# Fitting a nanobody to RuvC

The starting design is a nanobody that rests against a strand and a helix of its target, the crossover junction endodeoxyribonuclease RuvC.

Nanobody: QVQLVESGGGLVQPGGSLRLSCAASGFTFSKASMNWYRQVPGQGLEWVTSINDNDKKYYADSVKGRFTVSRDNPKSTVSLQMNSLKPEDTGVYYCMANSLVSKLGMHWGQGTQVTVSS

Target: MSETVLGIDPGTQKAGFAVVEQTSSAPLIVGIERLDDLIDRVRQLLENYKVGAIALGRGTHANAVAQMLSSVNVPVHLIDEHETTWRARALYFADHPPRGWRRLIPLGLLLPPRPIDDYAAVLIARRFLEEMRSRI

A model of the two together, with the target as the first chain:
Amino acid sequence: MSETVLGIDPGTQKAGFAVVEQTSSAPLIVGIERLDDLIDRVRQLLENYKVGAIALGRGTHANAVAQMLSSVNVPVHLIDEHETTWRARALYFADHPPRGWRRLIPLGLLLPPRPIDDYAAVLIARRFLEEMRSRI
Amino acid sequence: QVQLVESGGGLVQPGGSLRLSCAASGFTFSKASMNWYRQVPGQGLEWVTSINDNDKKYYADSVKGRFTVSRDNPKSTVSLQMNSLKPEDTGVYYCMANSLVSKLGMHWGQGTQVTVSS
Repeated sequence: MSETVLGIDPGTQKAGFAVVEQTSSAPLIVGIERLDDLIDRVRQLLENYKVGAIALGRGTHANAVAQMLSSVNVPVHLIDEHETTWRARALYFADHPPRGWRRLIPLGLLLPPRPIDDYAAVLIARRFLEEMRSRI
Repeated sequence: QVQLVESGGGLVQPGGSLRLSCAASGFTFSKASMNWYRQVPGQGLEWVTSINDNDKKYYADSVKGRFTVSRDNPKSTVSLQMNSLKPEDTGVYYCMANSLVSKLGMHWGQGTQVTVSS
């Protein structure tokens, strides 16, 4: 079985994506894609990486995205991951530490300068991999 | 609460057949996607097949044409008919239920052993 998962954080107009290996602390690739282009991006990722499953997060259009993905030959699993916003923010600022006086602001009050759907997708993929590991 | 119990595993010669069953309770079965995974010693879990709540069926390339998944919602069961079995199909087969509608997440059965050996 592939130890590589494609995480997707679905939204209304865009989705975050992340390809994550079970054995790696860093994702292989992350990004944000327009919903209209998502299926093409997913097919490209499945061709470029040996993805064994898609972990699809709880989001505004999760069911619609699941239907869009019905044409691919890897399983799609819906992931209910609470606190994703808070945890994605923490992950973002771990990679992009606040500077100067912003270092004094509690994490929950800091706002990233851009959308972080890609970081949410990493967390969704990692949640799936944690579930798979608990079976072994 | 949530319970999944696999059965039907056993020892079979190459080319033989087995039918696995998974009995489910503790959640709304008709709203769940049902999945079969297998674990071969020394390798991780491998997805085998899925059947969603609309009876759409998905198969891994390695089993397509040989395996058939089905569900019986009144009996809350999912079945896996395995034909033309190969030694590569040896492993522990796990049933898994997934549904956000029922707040189920991913729930796993205990597994049933399938051994294909001459």

Numbering runs sequentially along each chain, not by an antibody scheme. In the nanobody's CDR3 loop, Met96, Asn98 and Leu100 meet the target strand at His77 and Leu78, while Met106 reaches target Ile79, Phe128 and Glu131. Framework Leu45 and Trp108 cover Met132 and Arg135 on the target helix. All structures and outcomes here are model predictions, untested by experiment.

## Met96Leu/Met106Val

Problem: Can branched side chains replace both CDR3 methionines?

Solution: The mutant is less likely to bind, by the model. The flexible methionines lay against target His77 and the helix, and no reliable pose emerges without them. Branching may fit poorly, but either mutation could be responsible.

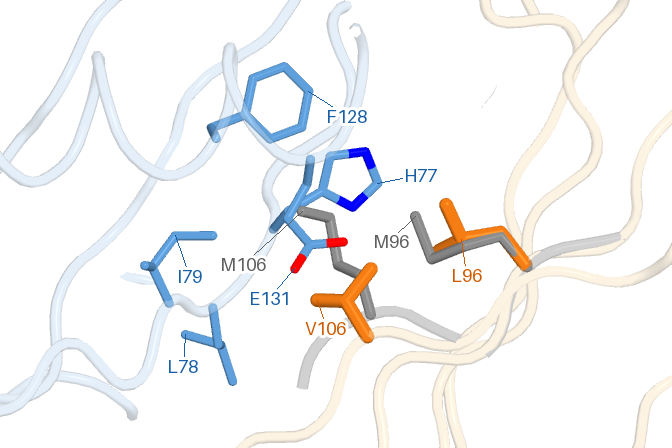
Met96Leu/Met106Val laid onto the earlier pose, with old side chains gray, new ones orange, and target residues including His77 and Phe128 blue. In every panel, a dashed line is a polar contact in that particular model; a bond that most other predictions lack is treated as absent in the text.

## Asn35Leu/Lys103Asp

Problem: What if CDR1 gains a leucine and a CDR3 charge is reversed?

Solution: Predicted binding becomes less likely. Lys103 sat near the similarly positive target Arg58, so aspartate looks sensible, but Asn35, which grazed target His77, changes too. The uncertain pose cannot separate their effects.

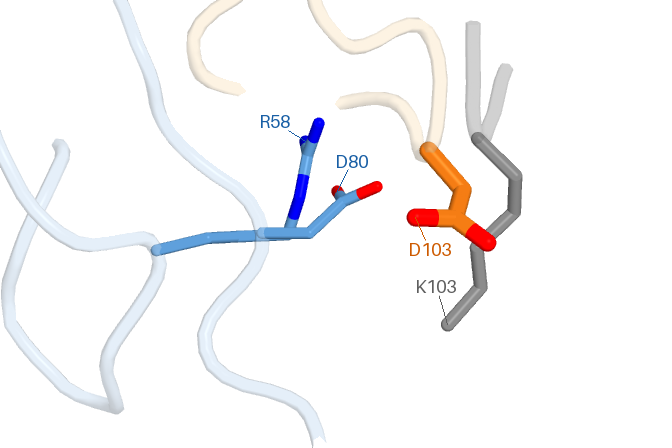
Lys103Asp with target Arg58 and Asp80.

## Lys56Arg

Problem: Does exchanging positive residues in CDR2 matter?

Solution: Yes, the model finds binding less likely. Lys56 had no stable target contact and the mutant cannot be placed reliably, so the contacts offer no explanation.

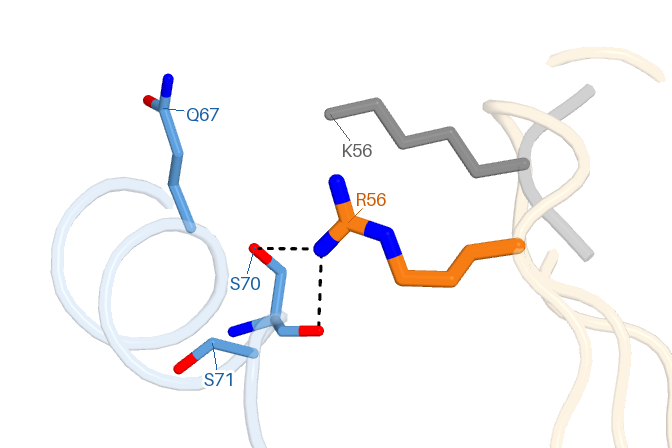
Lys56Arg with target Gln67, Ser70 and Ser71.

## Met96Tyr

Problem: Would an aromatic ring suit the base of CDR3?

Solution: This mutant is less likely to bind, by the model, and its pose is unresolved. Met96 leaned on target His77, where a pliable chain may fit better than a rigid ring.

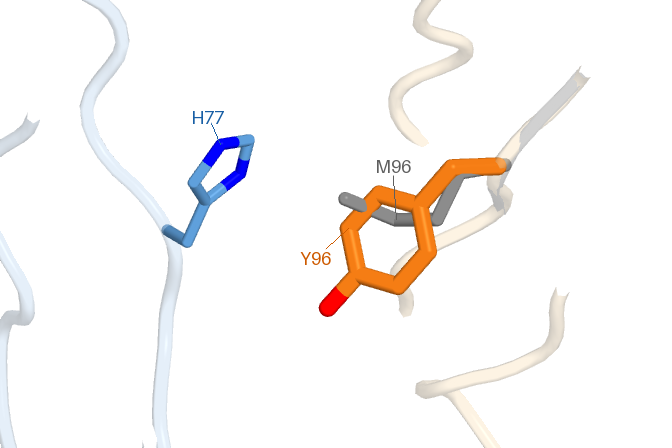
Met96Tyr laid onto the earlier pose, with target His77.

## Asn54Leu

Problem: What happens when this polar CDR2 residue turns hydrophobic?

Solution: The predicted chance of binding is about unchanged. Asn54 only brushed target Gln67, and leucine finds no lasting partner. Met106 also loses contact with target Ile79. The starting design stays.

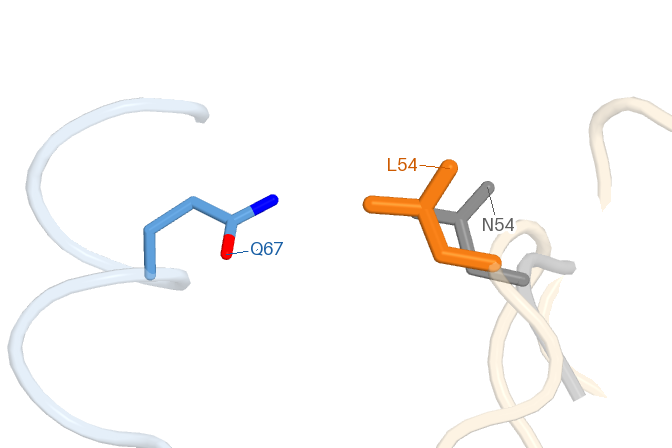
Asn54Leu with target Gln67.

## Asn35Ser

Problem: Can a smaller polar residue serve in CDR1?

Solution: The model rates binding less likely and settles on no clear pose. Asn35 hardly reached target His77, so its role may be to support neighboring nanobody residues.

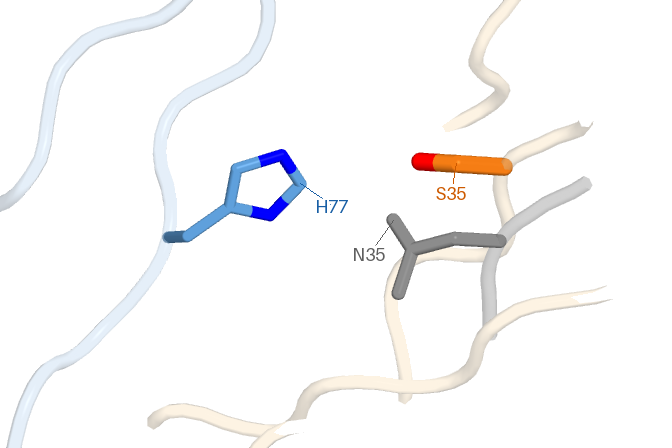
Asn35Ser with target His77.

## Asn35Gln/Leu100Phe

Problem: How do larger residues fare in CDR1 and CDR3?

Solution: Binding is less likely in the prediction, with no dependable pose. Leu100 sat against target Leu78, where phenylalanine might crowd, though losing Asn35 could suffice.

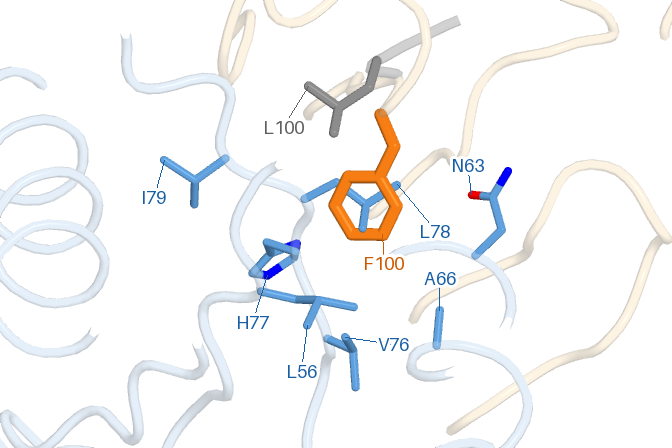
Leu100Phe laid onto the earlier pose, with target residues including Asn63 and Leu78.

## Tyr59Phe/Leu104Ile

Problem: What comes of removing a CDR2 hydroxyl and shifting a CDR3 branch?

Solution: The mutant is more likely to bind, by the model, and becomes the best design so far. Neither old residue held a target contact. Phe59 now skims target Asn73 and Ile104 has no steady partner, leaving the gain largely unexplained.

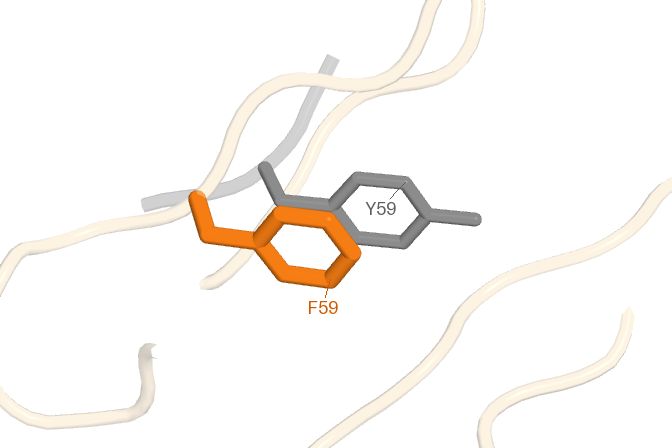
Tyr59Phe, with no target residue close enough to draw.

## Asn98Lys/Lys103His

Problem: With Phe59 and Ile104 kept, what if CDR3 trades asparagine for lysine and lysine for histidine?

Solution: The model makes binding far less likely and cannot place the mutant confidently. Asn98 nestled against target His77 and Leu78, hydrogen-bonding to the latter's backbone, whereas Lys103 merely grazed target Arg58. Losing Asn98 is the likelier cause, though it is not isolated.

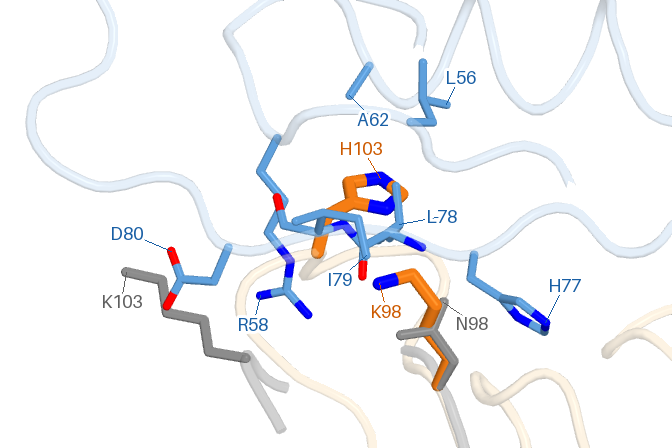
Asn98Lys/Lys103His laid onto the earlier pose, with target residues including Arg58, His77 and Leu78.

## Phe59His/Ser99Tyr

Problem: Do polar rings in CDR2 and CDR3 make a difference?

Solution: Binding is about as likely as before, by the model, and neither is kept. His59 skims target Asn73 as phenylalanine did, while Tyr99 gives up serine's faint contact with target Leu78. Both positions appear peripheral.

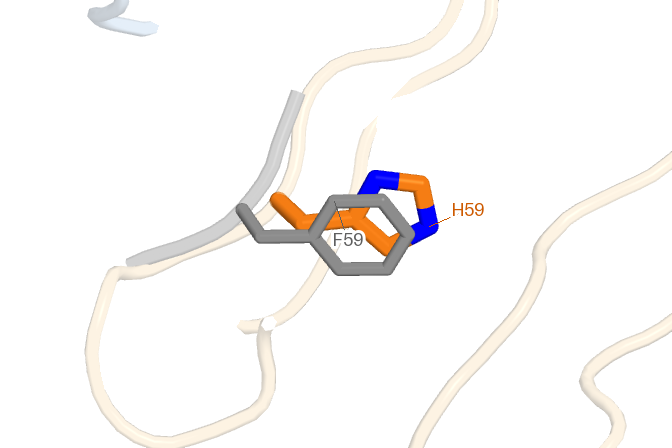
Phe59His, with no target residue near enough to show.

## Lys103Gly

Problem: What if this CDR3 side chain disappears?

Solution: The modelled likelihood of binding holds roughly level, so Lys103 stays. Lysine and glycine both scarcely reach target Arg58, suggesting that the side chain contributes little here.

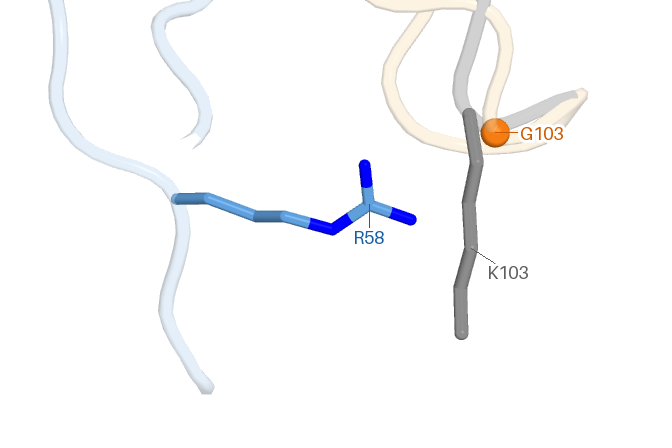
Lys103Gly with target Arg58.

## Met106Leu

Problem: How does leucine compare with methionine late in CDR3?

Solution: It makes predicted binding more likely and is carried forward. In the preceding design, Met106 touched target His77, Phe128 and Glu131. Leucine keeps these and adds target Ile79, probably filling the partly hydrophobic space between strand and helix more snugly.

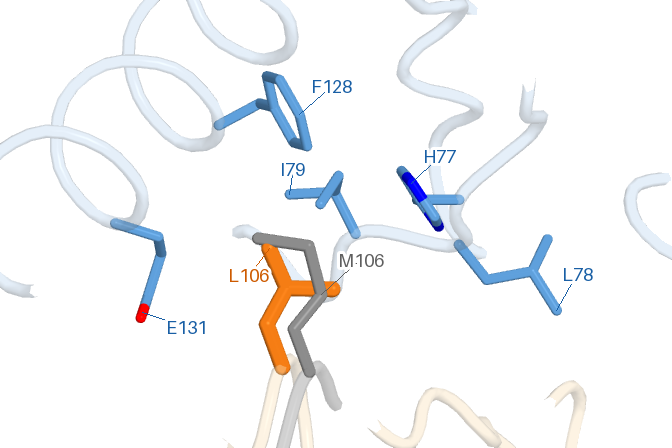
Met106Leu with target His77, Leu78, Ile79, Phe128 and Glu131.

## Lys31Leu/Leu100Val

Problem: What follows from removing a CDR1 charge and shortening a CDR3 leucine?

Solution: By the model, binding is far less likely. Position 31 holds no target contact either way. Leu100 spanned target Arg58, Leu78 and Asp80. Valine keeps its backbone hydrogen bond to that arginine but rests on target Asn63 and Leu78, and Phe59 loses a backbone hydrogen bond to target Asn73. Valine's shorter reach is a plausible but unproven cause.

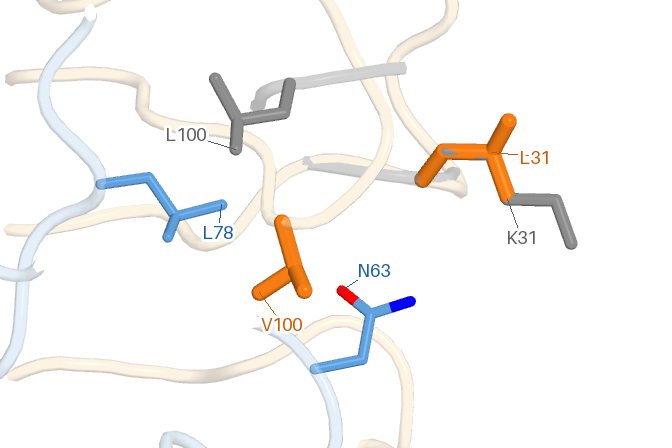
Lys31Leu/Leu100Val with target Asn63 and Leu78, the old binder laid onto the new pose.

## Leu106Trp

Problem: How does the largest side chain fare at this CDR3 position?

Solution: The mutant is far less likely to bind in the model, and its placement is uncertain. Leucine fitted among target His77, Ile79, Phe128 and Glu131, a space probably too tight for tryptophan.

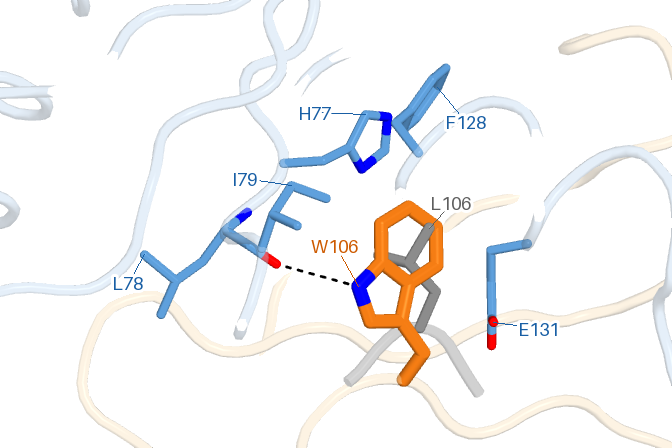
Leu106Trp with target His77, Leu78, Ile79, Phe128 and Glu131.

## Asn35Asp/Leu100Pro

Problem: What about an acid in CDR1 and a proline in CDR3?

Solution: Computed binding becomes far less likely, with no trustworthy pose. Proline may bend the loop and forfeit leucine's contacts with target Arg58, Leu78 and Asp80. Aspartate also puts a charge at the sensitive position 35, so both could contribute.

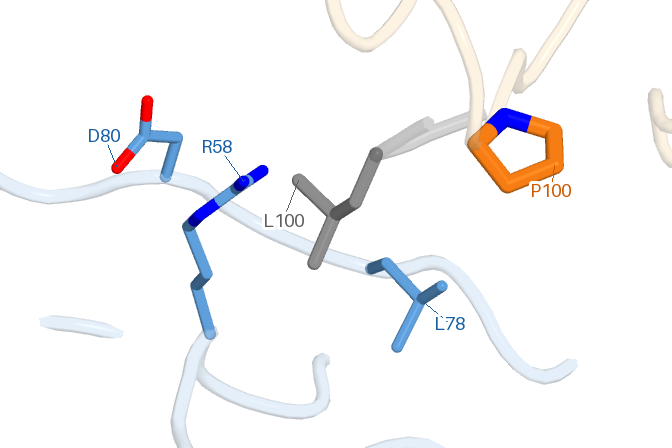
Leu100Pro laid onto the earlier pose, with target Arg58, Leu78 and Asp80.

## Asp53Glu/Lys103Gly

Problem: What does a longer CDR2 acid do alongside glycine in CDR3?

Solution: The pair is far more likely to bind, by the model, giving a new best design so far. Position 53 has no steady target contact before or after. Lys103 pressed against the like-charged target Arg58, whereas Gly103 brushes target Asp80 and His82. Neighboring Ile104 gains a backbone-to-backbone hydrogen bond with target Asp80 and settles against target Arg127 and Glu131. A Lys56 hydrogen bond to target Ser70 is lost, as are Phe59's bond to target Asn73 and Tyr94's contact with target Arg135.

Glycine may relieve repulsion and let the loop shift. Yet alone it changed little in an earlier design, so the gain may depend on Glu53 or the inherited Leu106.

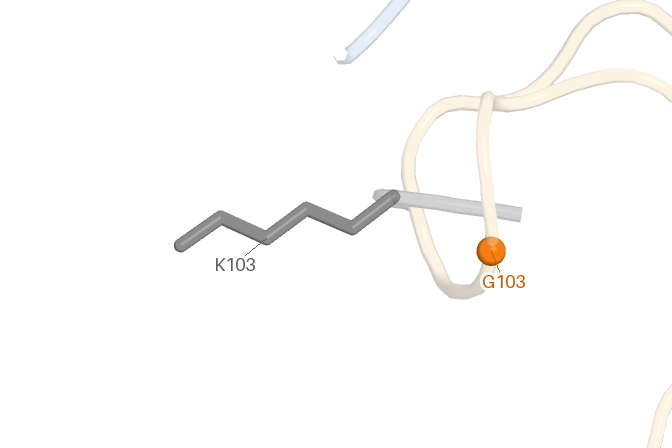
Lys103Gly, the old binder laid onto the new pose, with no target residue close enough to draw.

## Tyr58Phe/Leu106Ile

Problem: What if CDR2 loses another hydroxyl and this CDR3 leucine becomes its isomer?

Solution: The model judges binding less likely. Phe58 still touches target Ser70 but cannot hydrogen-bond to its backbone. Ile106 keeps the helix contacts but loses target His77 and Ile79, and Ile104 loses its recent gains. Asp61 now bonds to target Asn73 and Tyr94 returns to target Arg135, apparently without compensating. Either mutation could be the cause.

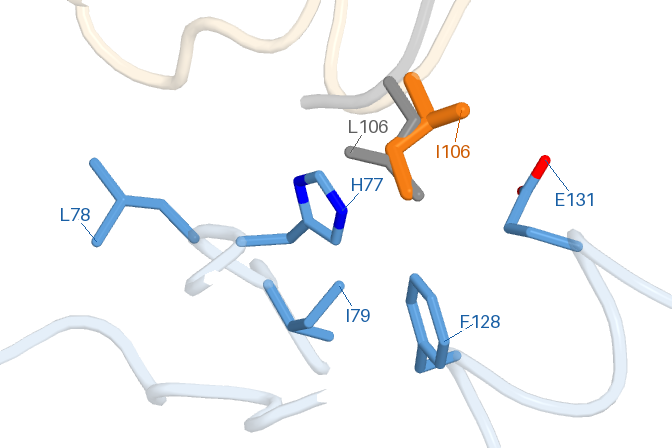
Leu106Ile with target His77, Leu78, Ile79, Phe128 and Glu131.

## What RuvC wants from a binder

The best design overall carries Asp53Glu/Tyr59Phe/Lys103Gly/Leu104Ile/Met106Leu. Its interface is confidently predicted, and the model finds it far more likely to bind than the starting design.

Final sequence: QVQLVESGGGLVQPGGSLRLSCAASGFTFSKASMNWYRQVPGQGLEWVTSINENDKKYFADSVKGRFTVSRDNPKSTVSLQMNSLKPEDTGVYYCMANSLVSGIGLHWGQGTQVTVSS

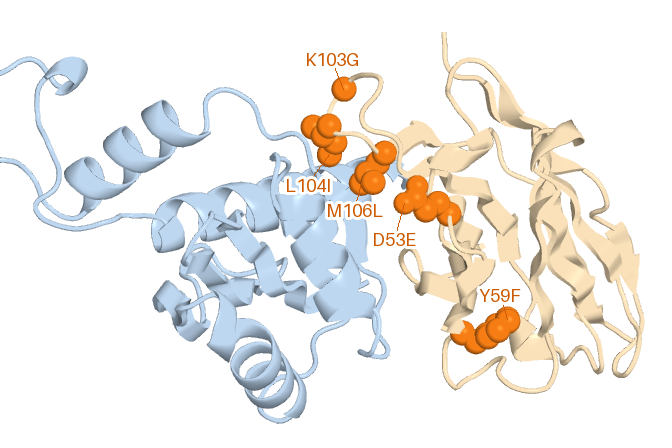
The final complex, with the target pale blue, the binder pale orange and mutated side chains as orange spheres.

The predictions favor a CDR3 that follows the target strand and bridges to the helix. Flexible Met96 meets target His77, polar Asn98 bonds to the backbone of target Leu78, and Leu100 reaches across that leucine to target Arg58 and Asp80. Medium-sized hydrophobic residues, Ile104 and Leu106, form the bridge, with the clearest evidence for leucine at 106. Around them, Tyr37 and Tyr58 hydrogen-bond to target His77 and Ser70 respectively, Trp47 covers target Pro75, and Leu45 and Trp108 lie on the helix.

The predictions also favor keeping Asn35 and Lys56, and pairing Gly103 with Glu53. They disfavor bulky rings at nanobody positions 96 and 106 and, on the weaker evidence of paired mutations, replacing Tyr58, Asn98 or Leu100, or putting valine or isoleucine at 106.